# Side-chain recognition between a minibinder and a STAS/SEC14 domain

The surface covered by this binder has three parts: an exposed strand edge, a helix that mixes acidic and hydrophobic side chains, and a loop offering backbone hydrogen bonds. It belongs to a STAS/SEC14 domain-containing protein from Pseudomonadota.

Target sequence: MPIFLNAIQNPNSSLPVFLLDFSGEISQDAFDDWLIAMSDLLASEQSFALIYHSRTGLILPDNYRQIEAVWYKTHKESFFKYCKGLVRIVDDETQRQALDSPAFHKAWRVPYAVVLSLTEAKAWINTKIGAV

Starting minibinder, 94 residues: GFDLDAGIAEARRKSRASGPDAVELRLPAELSADELDEVLSAADAPELIVNLFWRLRPGGRRPRSVFSAWEVARRHLDRMPVDLNYYFDADPDS

The predicted pose of the binder on its target:
């Protein structure tokens, strides 16, 4: 199952919204390529919003936490500057609560929400950060 | 490498054949903005699905930022809806 990125088109807004969709067993190569693409996204120095959908049954590479920690340390200042909001979609309320902790709100330092559907994610973006 | 004239011809052919259906284009993510724009300009459908396959190859061109492709697709939204996707698991046959 692939990682894919959907570039949500809104002709009435200049703020791109990217949906990142993760499902199934993710190969190391796909994960590495995705992180390179995210680094390139930040290097463009243009504002955006992210919706991150981690689906039930997702299996990330064994060392993904270490890899993400290195990426975050490298890119956090750019992320805080250019990401105007981050919404996570999860499949159940237990996961939603776990990811909606004060620690996650503090770590991202951008407008942040955890929701149960794409419809809710889009609504949050339109309400909280959609005026650009 | 990518054959631009063949890509344009395929976009036109699928558009003529689609009727009420969406047209899907499967393209390499390393296309330049100009190459992508030419292929998209050749398409005309109730909805255009553009699937870009991200692959880093030795000696190949690095795919451009997702912003570049987003900007190109945006130019066509007054003509038709465009659904732009990037795939990182690089088996286009799956």
């Amino acid at each position: 199952m692939p990682i894919f990125l959907n570039a949500i088109q809104n002709p009435n807004s200049s703020l791109p919204v990217f949906l990142l969709d993760f499902s199934g067993e993710i190969s190391q190569d796909a994960f590495d390529d995705w992180l390179i693409a995210m680094s390139d996204l930040l290097a463009s120095e243009q504002s955006f919003a992210l919706i991150y959908h981690s689906r039930t049954g997702l299996i990330l590479p064994d060392n993904y936490r270490q890899i993400e920690a290195v990426w975050y340390k490298t890119h956090k200042e750019s992320f805080f500057k250019y990401c105007k909001g981050l919404v996570r979609i999860v499949d159940d309320e237990t996961q939603r609560q776990a990811l909606d902790s004060p620690a996650f709100h503090k770590a991202w330092r951008v407008p942040y929400a955890v929701v149960l559907s794409l419809t809710e994610a889009k609504a949050w973006i339109n309400t909280k950060i959609g005026a650009v | 490498g990518f054959d631009l004239d063949a890509g344009i011809a395929e976009a036109r052919r699928k558009s003529r054949a689609s009727g009420p259906d969406a047209v899907e284009l499967r393209l390499p993510a390393e296309l330049s903005a100009d190459e992508l724009d030419e292929v998209l300009s050749a398409a005309d459908a109730p909805e255009l699905i553009v699937n870009l396959f991200w692959r880093l190859r030795p000696g190949g061109r690095r795919p451009r930022s997702v912003f570049s492709a987003w900007e190109v697709a945006r130019r066509h939204l007054d003509r038709m809806p465009v659904d732009l996707n990037y795939y990182f698991d690089a088996d286009p046959d799956s």

Every structure and binding outcome here comes from computation rather than experiment.

The binder's third strand pairs with the target's strand edge, joining the backbones of L84, Y86 and F88 to target A7, L5 and I3. Its third helix lies across target P16 and F18, while W54, L56 and R62 meet the target helix. Target residues are always labelled as such; all others belong to the binder. Each variant is made from the parent, the best design so far, and replaces it only by ranking higher.

## V66L+R74G+L77A+F88L

In the third helix, V66 touches target L5 and F18, R74 hydrogen-bonds to the target loop, and L77 meets target Q9. F88 sits among target I3, D33, W34 and A37. The predicted effect of these substitutions on binding is a large reduction. L66 keeps its partners, but G74 loses the hydrogen bonds, A77 disengages, and L88 reaches only target I3 and W34. Any of these losses may contribute.

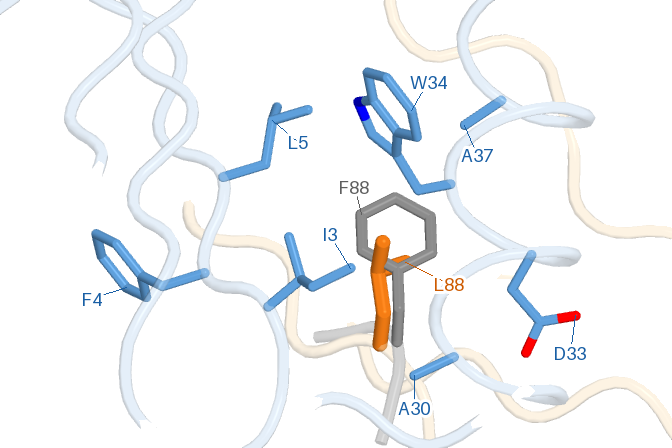
F88L beside target I3, W34 and A37, with the old side chain gray, the new one orange and target residues blue. The close-ups each come from a single predicted structure, whose polar contacts are dashed; a bond that most other predictions lack is treated as absent in the text.

## L84I

Strand residue L84 rests on target A7, and its backbone bonds to target N6 and A7. With L84I, the binder is predicted to hold the target about as firmly. Isoleucine keeps these contacts, suggesting that either branching pattern fits.

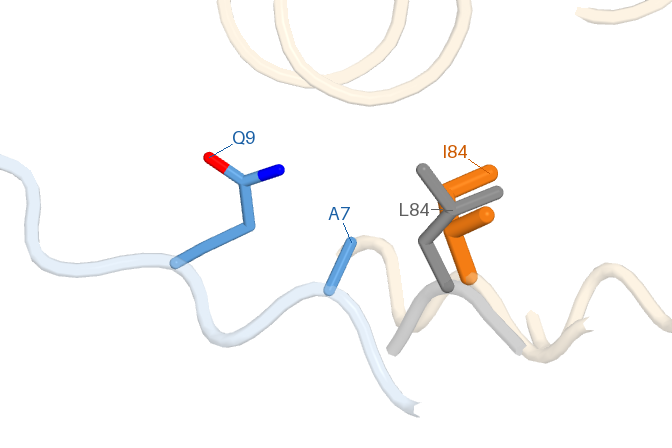
L84I beside target A7 and Q9.

## W54V+R62Y+N85I+F88E

W54, in the second strand, joins F88 against target D33 and A37. R62 forms a salt bridge with target D40, and N85 hydrogen-bonds to target N6. When the substitutions are modeled, the complex is greatly destabilized. No reliable binding arrangement emerges, so new contacts cannot be assigned. Removing two aromatic side chains and placing a carboxylate at a largely hydrophobic site are plausible causes.

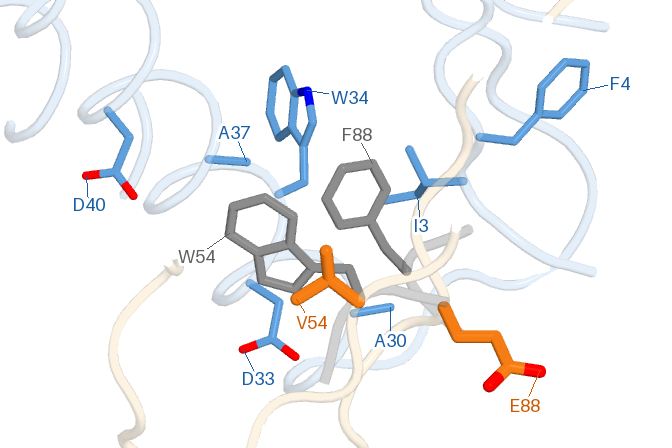
F88E and W54V laid onto the parent's pose, near target I3, D33, W34 and A37.

## F67Y

Helix residue F67 contacts target P16, F18, L41, S44, Q46 and F48. When you put F67Y into the binder, predicted affinity rises, and this variant becomes the parent. Tyrosine retains only target P16, S44 and Q46. Its hydroxyl may suit that partly polar rim, but the contacts do not explain the gain.

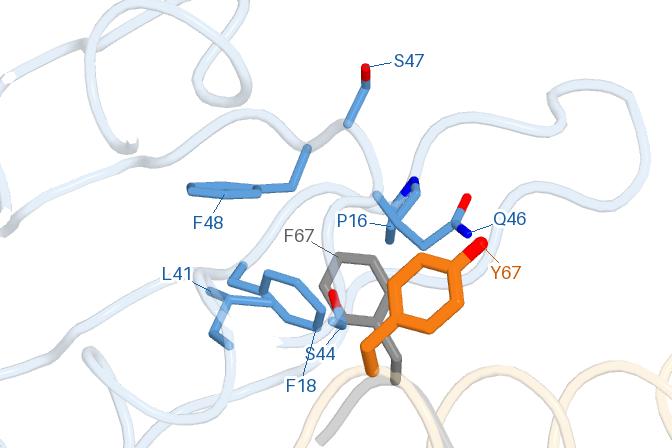
F67Y among target P16, F18, S44 and Q46.

## L77V

L77 leans on target Q9 and P11 in this parent. In mutant L77V, predicted binding is roughly preserved. The shorter valine reaches only target Q9, so contact with the proline appears dispensable.

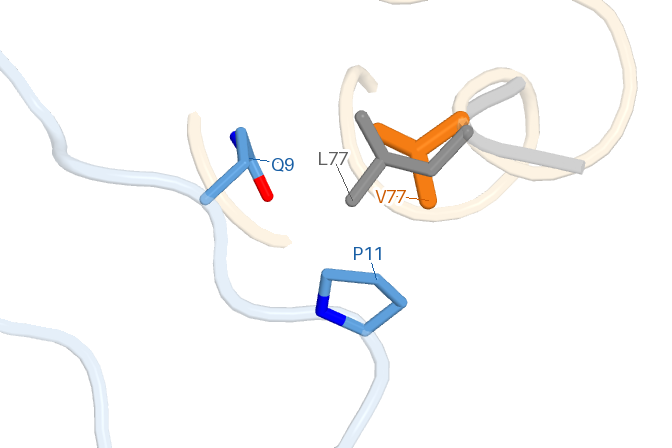
L77V beside target Q9 and P11.

## S65T+W70Y+V82R+D83S

Helix residue W70 spans target A7, S14, P16 and F18 and hydrogen-bonds to target Q9. D83 bonds to target N6, while S65 and V82 graze target D40 and Q9, respectively. Judged against the parent, the effect is a large reduction in computed binding. T65 settles against target D40 and R82 remains peripheral, but Y70 covers only target P16 and F18, and S83 loses its hydrogen bond. R74 also releases target N10, suggesting a loosened hold on the loop.

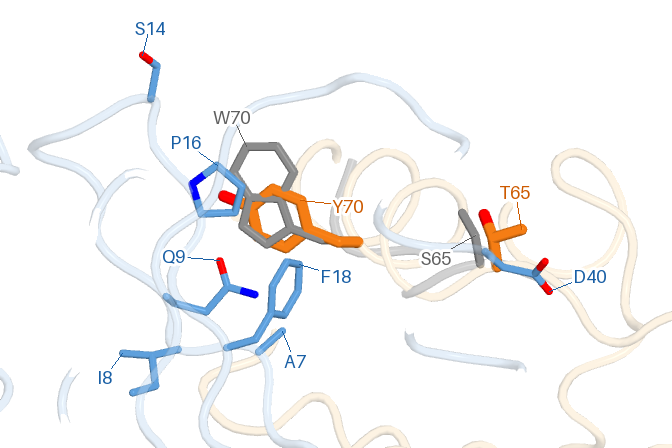
W70Y and S65T with target Q9, P16, F18 and D40.

## R62K+L77R+D83S+D89E

R62 pairs with target D40, L77 touches target Q9 and P11, and D83 bonds to target N6. Loop residue D89 lies near target D29 and D33. With these substitutions, the binder is expected to hold the target less firmly. K62 keeps the salt bridge, R77 retains target Q9, S83 bonds to that glutamine instead, and E89 has no stable contact. Hydrogen bonds lost from W70 and R74 may contribute, though no substitution can be singled out.

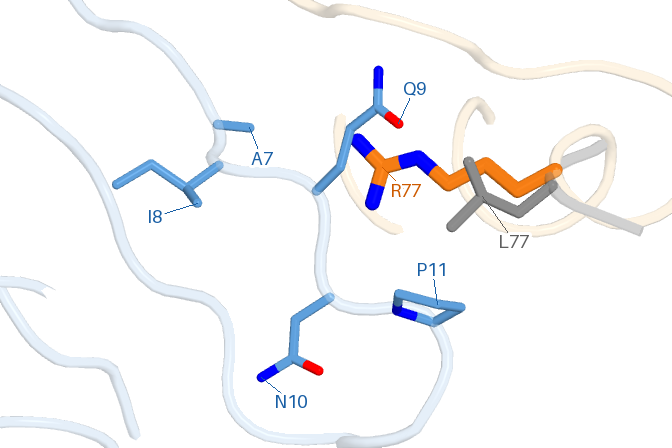
L77R near target Q9, N10 and P11.

## R62Y

R62 reaches from a loop to form its salt bridge with target D40. When R62Y alone is modeled, the complex is destabilized. Tyrosine still touches and hydrogen-bonds to the aspartate, which suggests that a neutral donor cannot fully replace a positive charge.

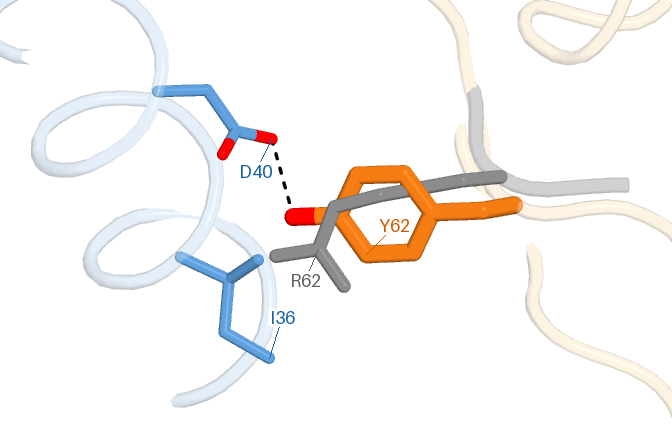
R62Y beside target I36 and D40.

## R74T

R74 hydrogen-bonds to the backbone of target N10 and S13. When you put R74T into the binder, predicted affinity falls. Threonine makes no lasting contact, and W70 loses its bond to target Q9. Arginine's length probably lets it bridge a gap that threonine cannot.

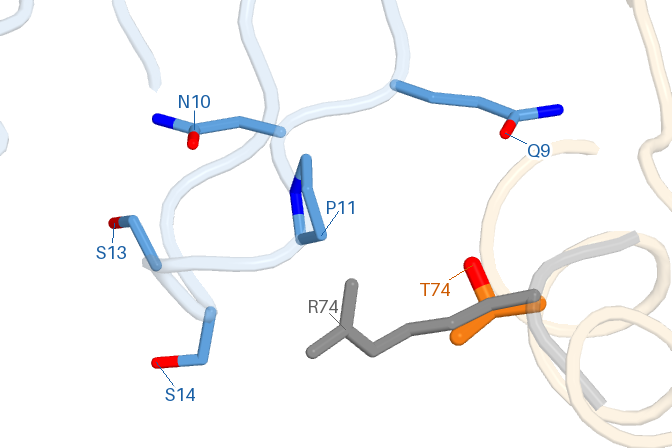
R74T beside the target loop around N10 and S13.

## L56H

Loop residue L56 rests against target I36. Mutant L56H leaves computed binding about the same. Histidine only brushes target D33 and I36, implying that the leucine's packing contributes little.

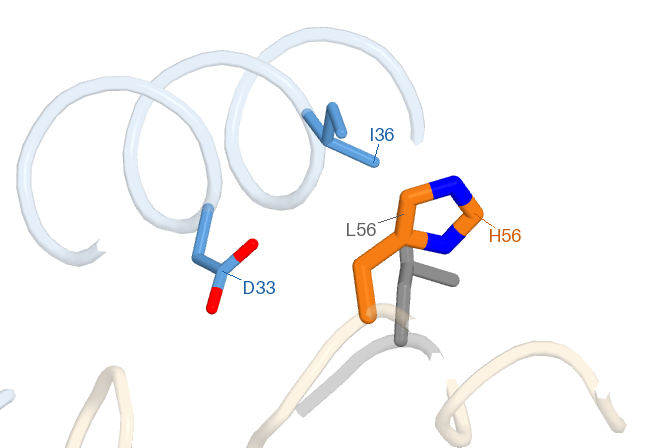
L56H near target D33 and I36.

## N85Y

N85, on the pairing strand, hydrogen-bonds to target N6. The predicted effect of N85Y on binding is essentially neutral. Tyrosine lies against target F4 and N6, and this packing may offset the lost hydrogen bond.

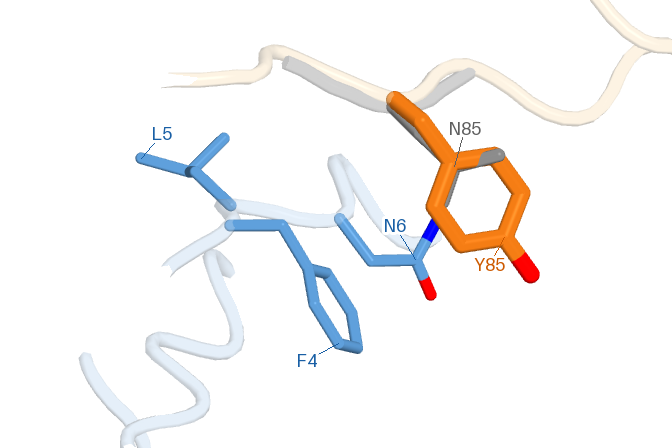
N85Y alongside target F4, L5 and N6.

## F88M

F88 fits between the target's strand (I3, L5) and helix (D33, W34, A37). With F88M, the binder is predicted to hold the target less firmly. Methionine makes a backbone bond to target I3 but loses target L5 and D33. A flexible chain probably fills this space less well than a broad ring.

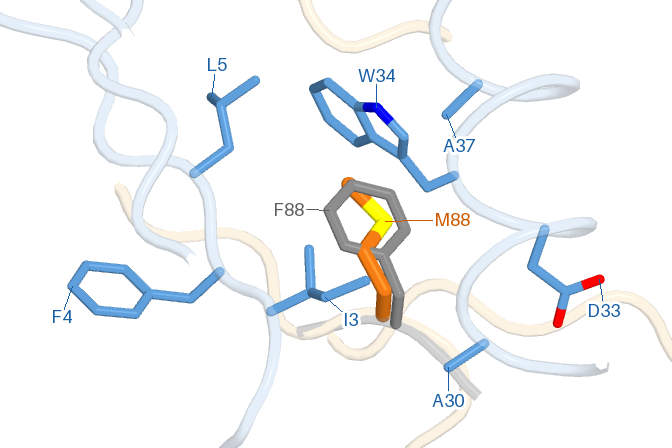
F88M among target I3, L5, D33, W34 and A37.

## D89G

D89 touches target D29 and A30, holding its negative charge close to target D29 and D33. When D89G is modeled, the complex is stabilized, and the substitution joins F67Y in the parent. Glycine scarcely meets the target, while A90 gains contact with target P2. Relief of charge repulsion is a likely reason, perhaps helped by a more flexible backbone.

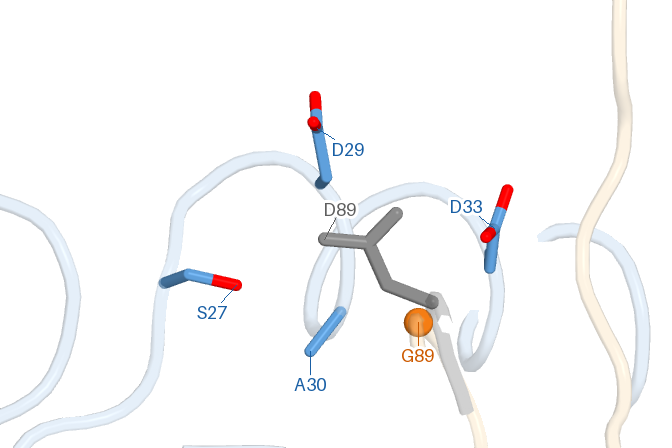
D89G near target D29, A30 and D33.

## L56M+R62L+V82I+L84F

L56 and R62 meet target I36 and D40; on the strand, V82 grazes target Q9 and L84 covers target A7. When you introduce all four substitutions, predicted affinity falls sharply. F84 maintains strand pairing and I82 adds a backbone bond to target Q9, but M56 and L62 hardly reach the target helix. The missing salt bridge may matter, as with R62Y, along with loop contacts lost by W70 and R74.

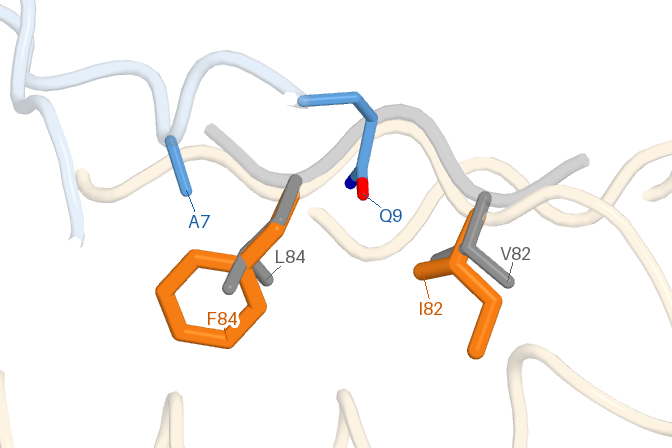
L84F and V82I beside target A7 and Q9.

## F88A

In this parent, F88 nestles against target I3, L5, W34 and A37. In mutant F88A, predicted binding is greatly diminished. Alanine keeps the backbone bond to target I3 but packs against only target D33 and W34. Strand pairing apparently cannot compensate for the missing ring.

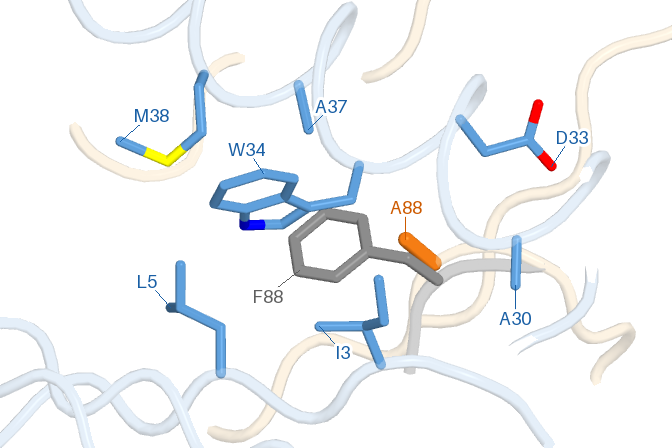
F88A among target I3, L5, W34 and A37.

## G7F+L56N+R64I+Y86I

G7, in the first helix, and loop residue R64 have no consistent target contact. L56 touches target I36, and Y86 pairs with and rests on target L5. The predicted effect on binding is an improvement, so all four substitutions pass into the parent. F7 and I64 remain unengaged, and I86 preserves the strand contacts. N56 keeps target I36 and adds a backbone hydrogen bond to target D33, with which R55 gains a salt bridge. Better polar pairing in this loop may explain the gain, but the individual contributions are unresolved.

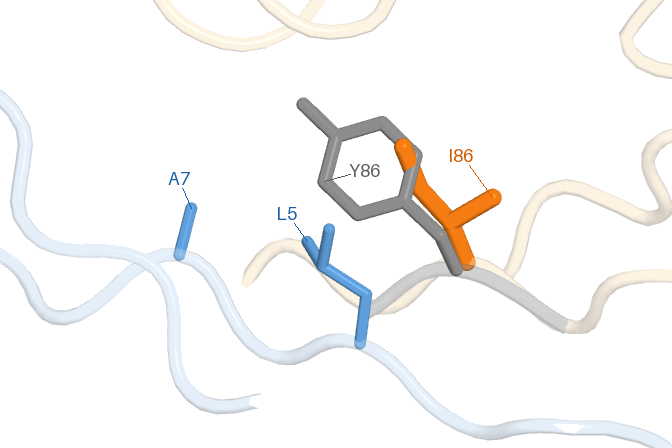
Y86I beside target L5 and A7.

## W70V

W70 now covers target S14, P16 and F18. With W70V, the modeled binder holds the target less firmly. Valine reaches only target F18, while Y67 loses target P16 and R74 its bond to target N10. The large indole probably both covers this patch and supports neighboring contacts.

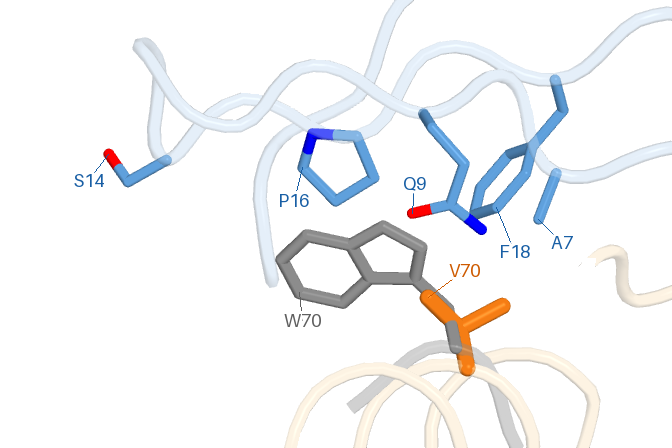
W70V near target S14, P16 and F18.

## W54F+R55L+N85W+F88D

W54 lies on target D33, I36 and A37, and R55 forms salt bridges with target D29 and D33. N85 contacts target F4 and N6, and F88 fills its site between strand and helix. When these substitutions are modeled, the complex is strongly destabilized, leaving no trustworthy geometry to inspect. Removing a positive charge and replacing the F88 ring with an acid plausibly both conflict with this surface.

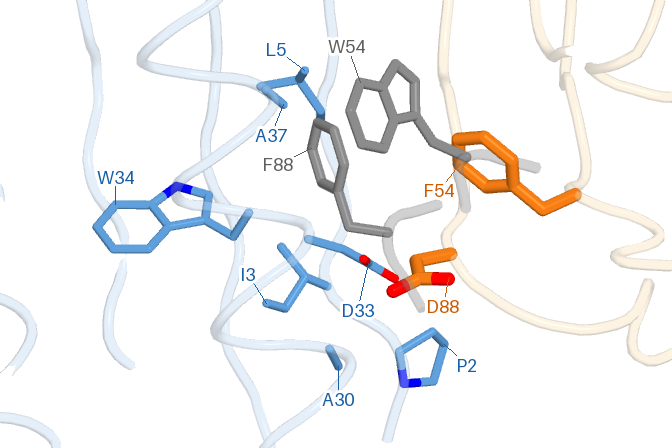
F88D and W54F with target I3, D33, W34 and A37.

## What the target wants from a binder

The best design carries G7F+L56N+R64I+F67Y+Y86I+D89G. It ranks far above the start in predicted binding, and its interface is modeled with confidence.

Final sequence: GFDLDAFIAEARRKSRASGPDAVELRLPAELSADELDEVLSAADAPELIVNLFWRNRPGGRRPISVYSAWEVARRHLDRMPVDLNIYFGADPDS

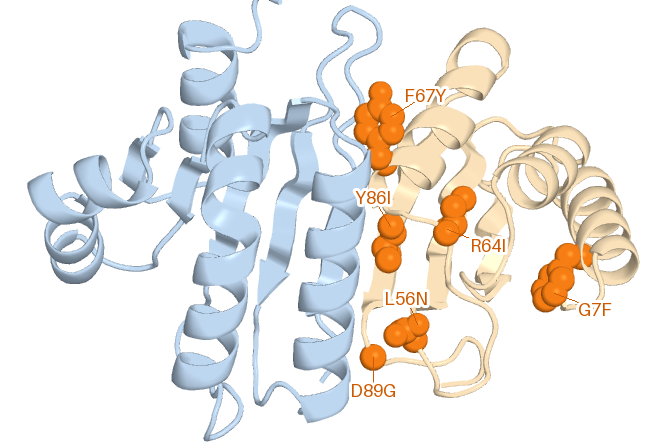
The final complex, with the target pale blue, the binder pale orange and side chains that differ from the start as orange spheres.

The predictions favor a strand paired with target I3, L5 and A7, backed by large aromatic side chains: phenylalanine at binder position 88, between the target's strand and helix, and tryptophan at 70, over target P16 and F18. Tyrosine is preferred to phenylalanine at 67. They also favor a long hydrogen-bond donor, arginine, at 74 and a positive charge at 62, opposite target D40. W54 and R55 appear to complement the target helix, although neither is varied alone.

Positions 56, 77, 84 and 85 tolerate the single substitutions tried. The models disfavor shrinking the side chains at 70, 74 or 88, neutralizing 62, and leaving an aspartate at 89 beside target D29 and D33, where glycine fares better.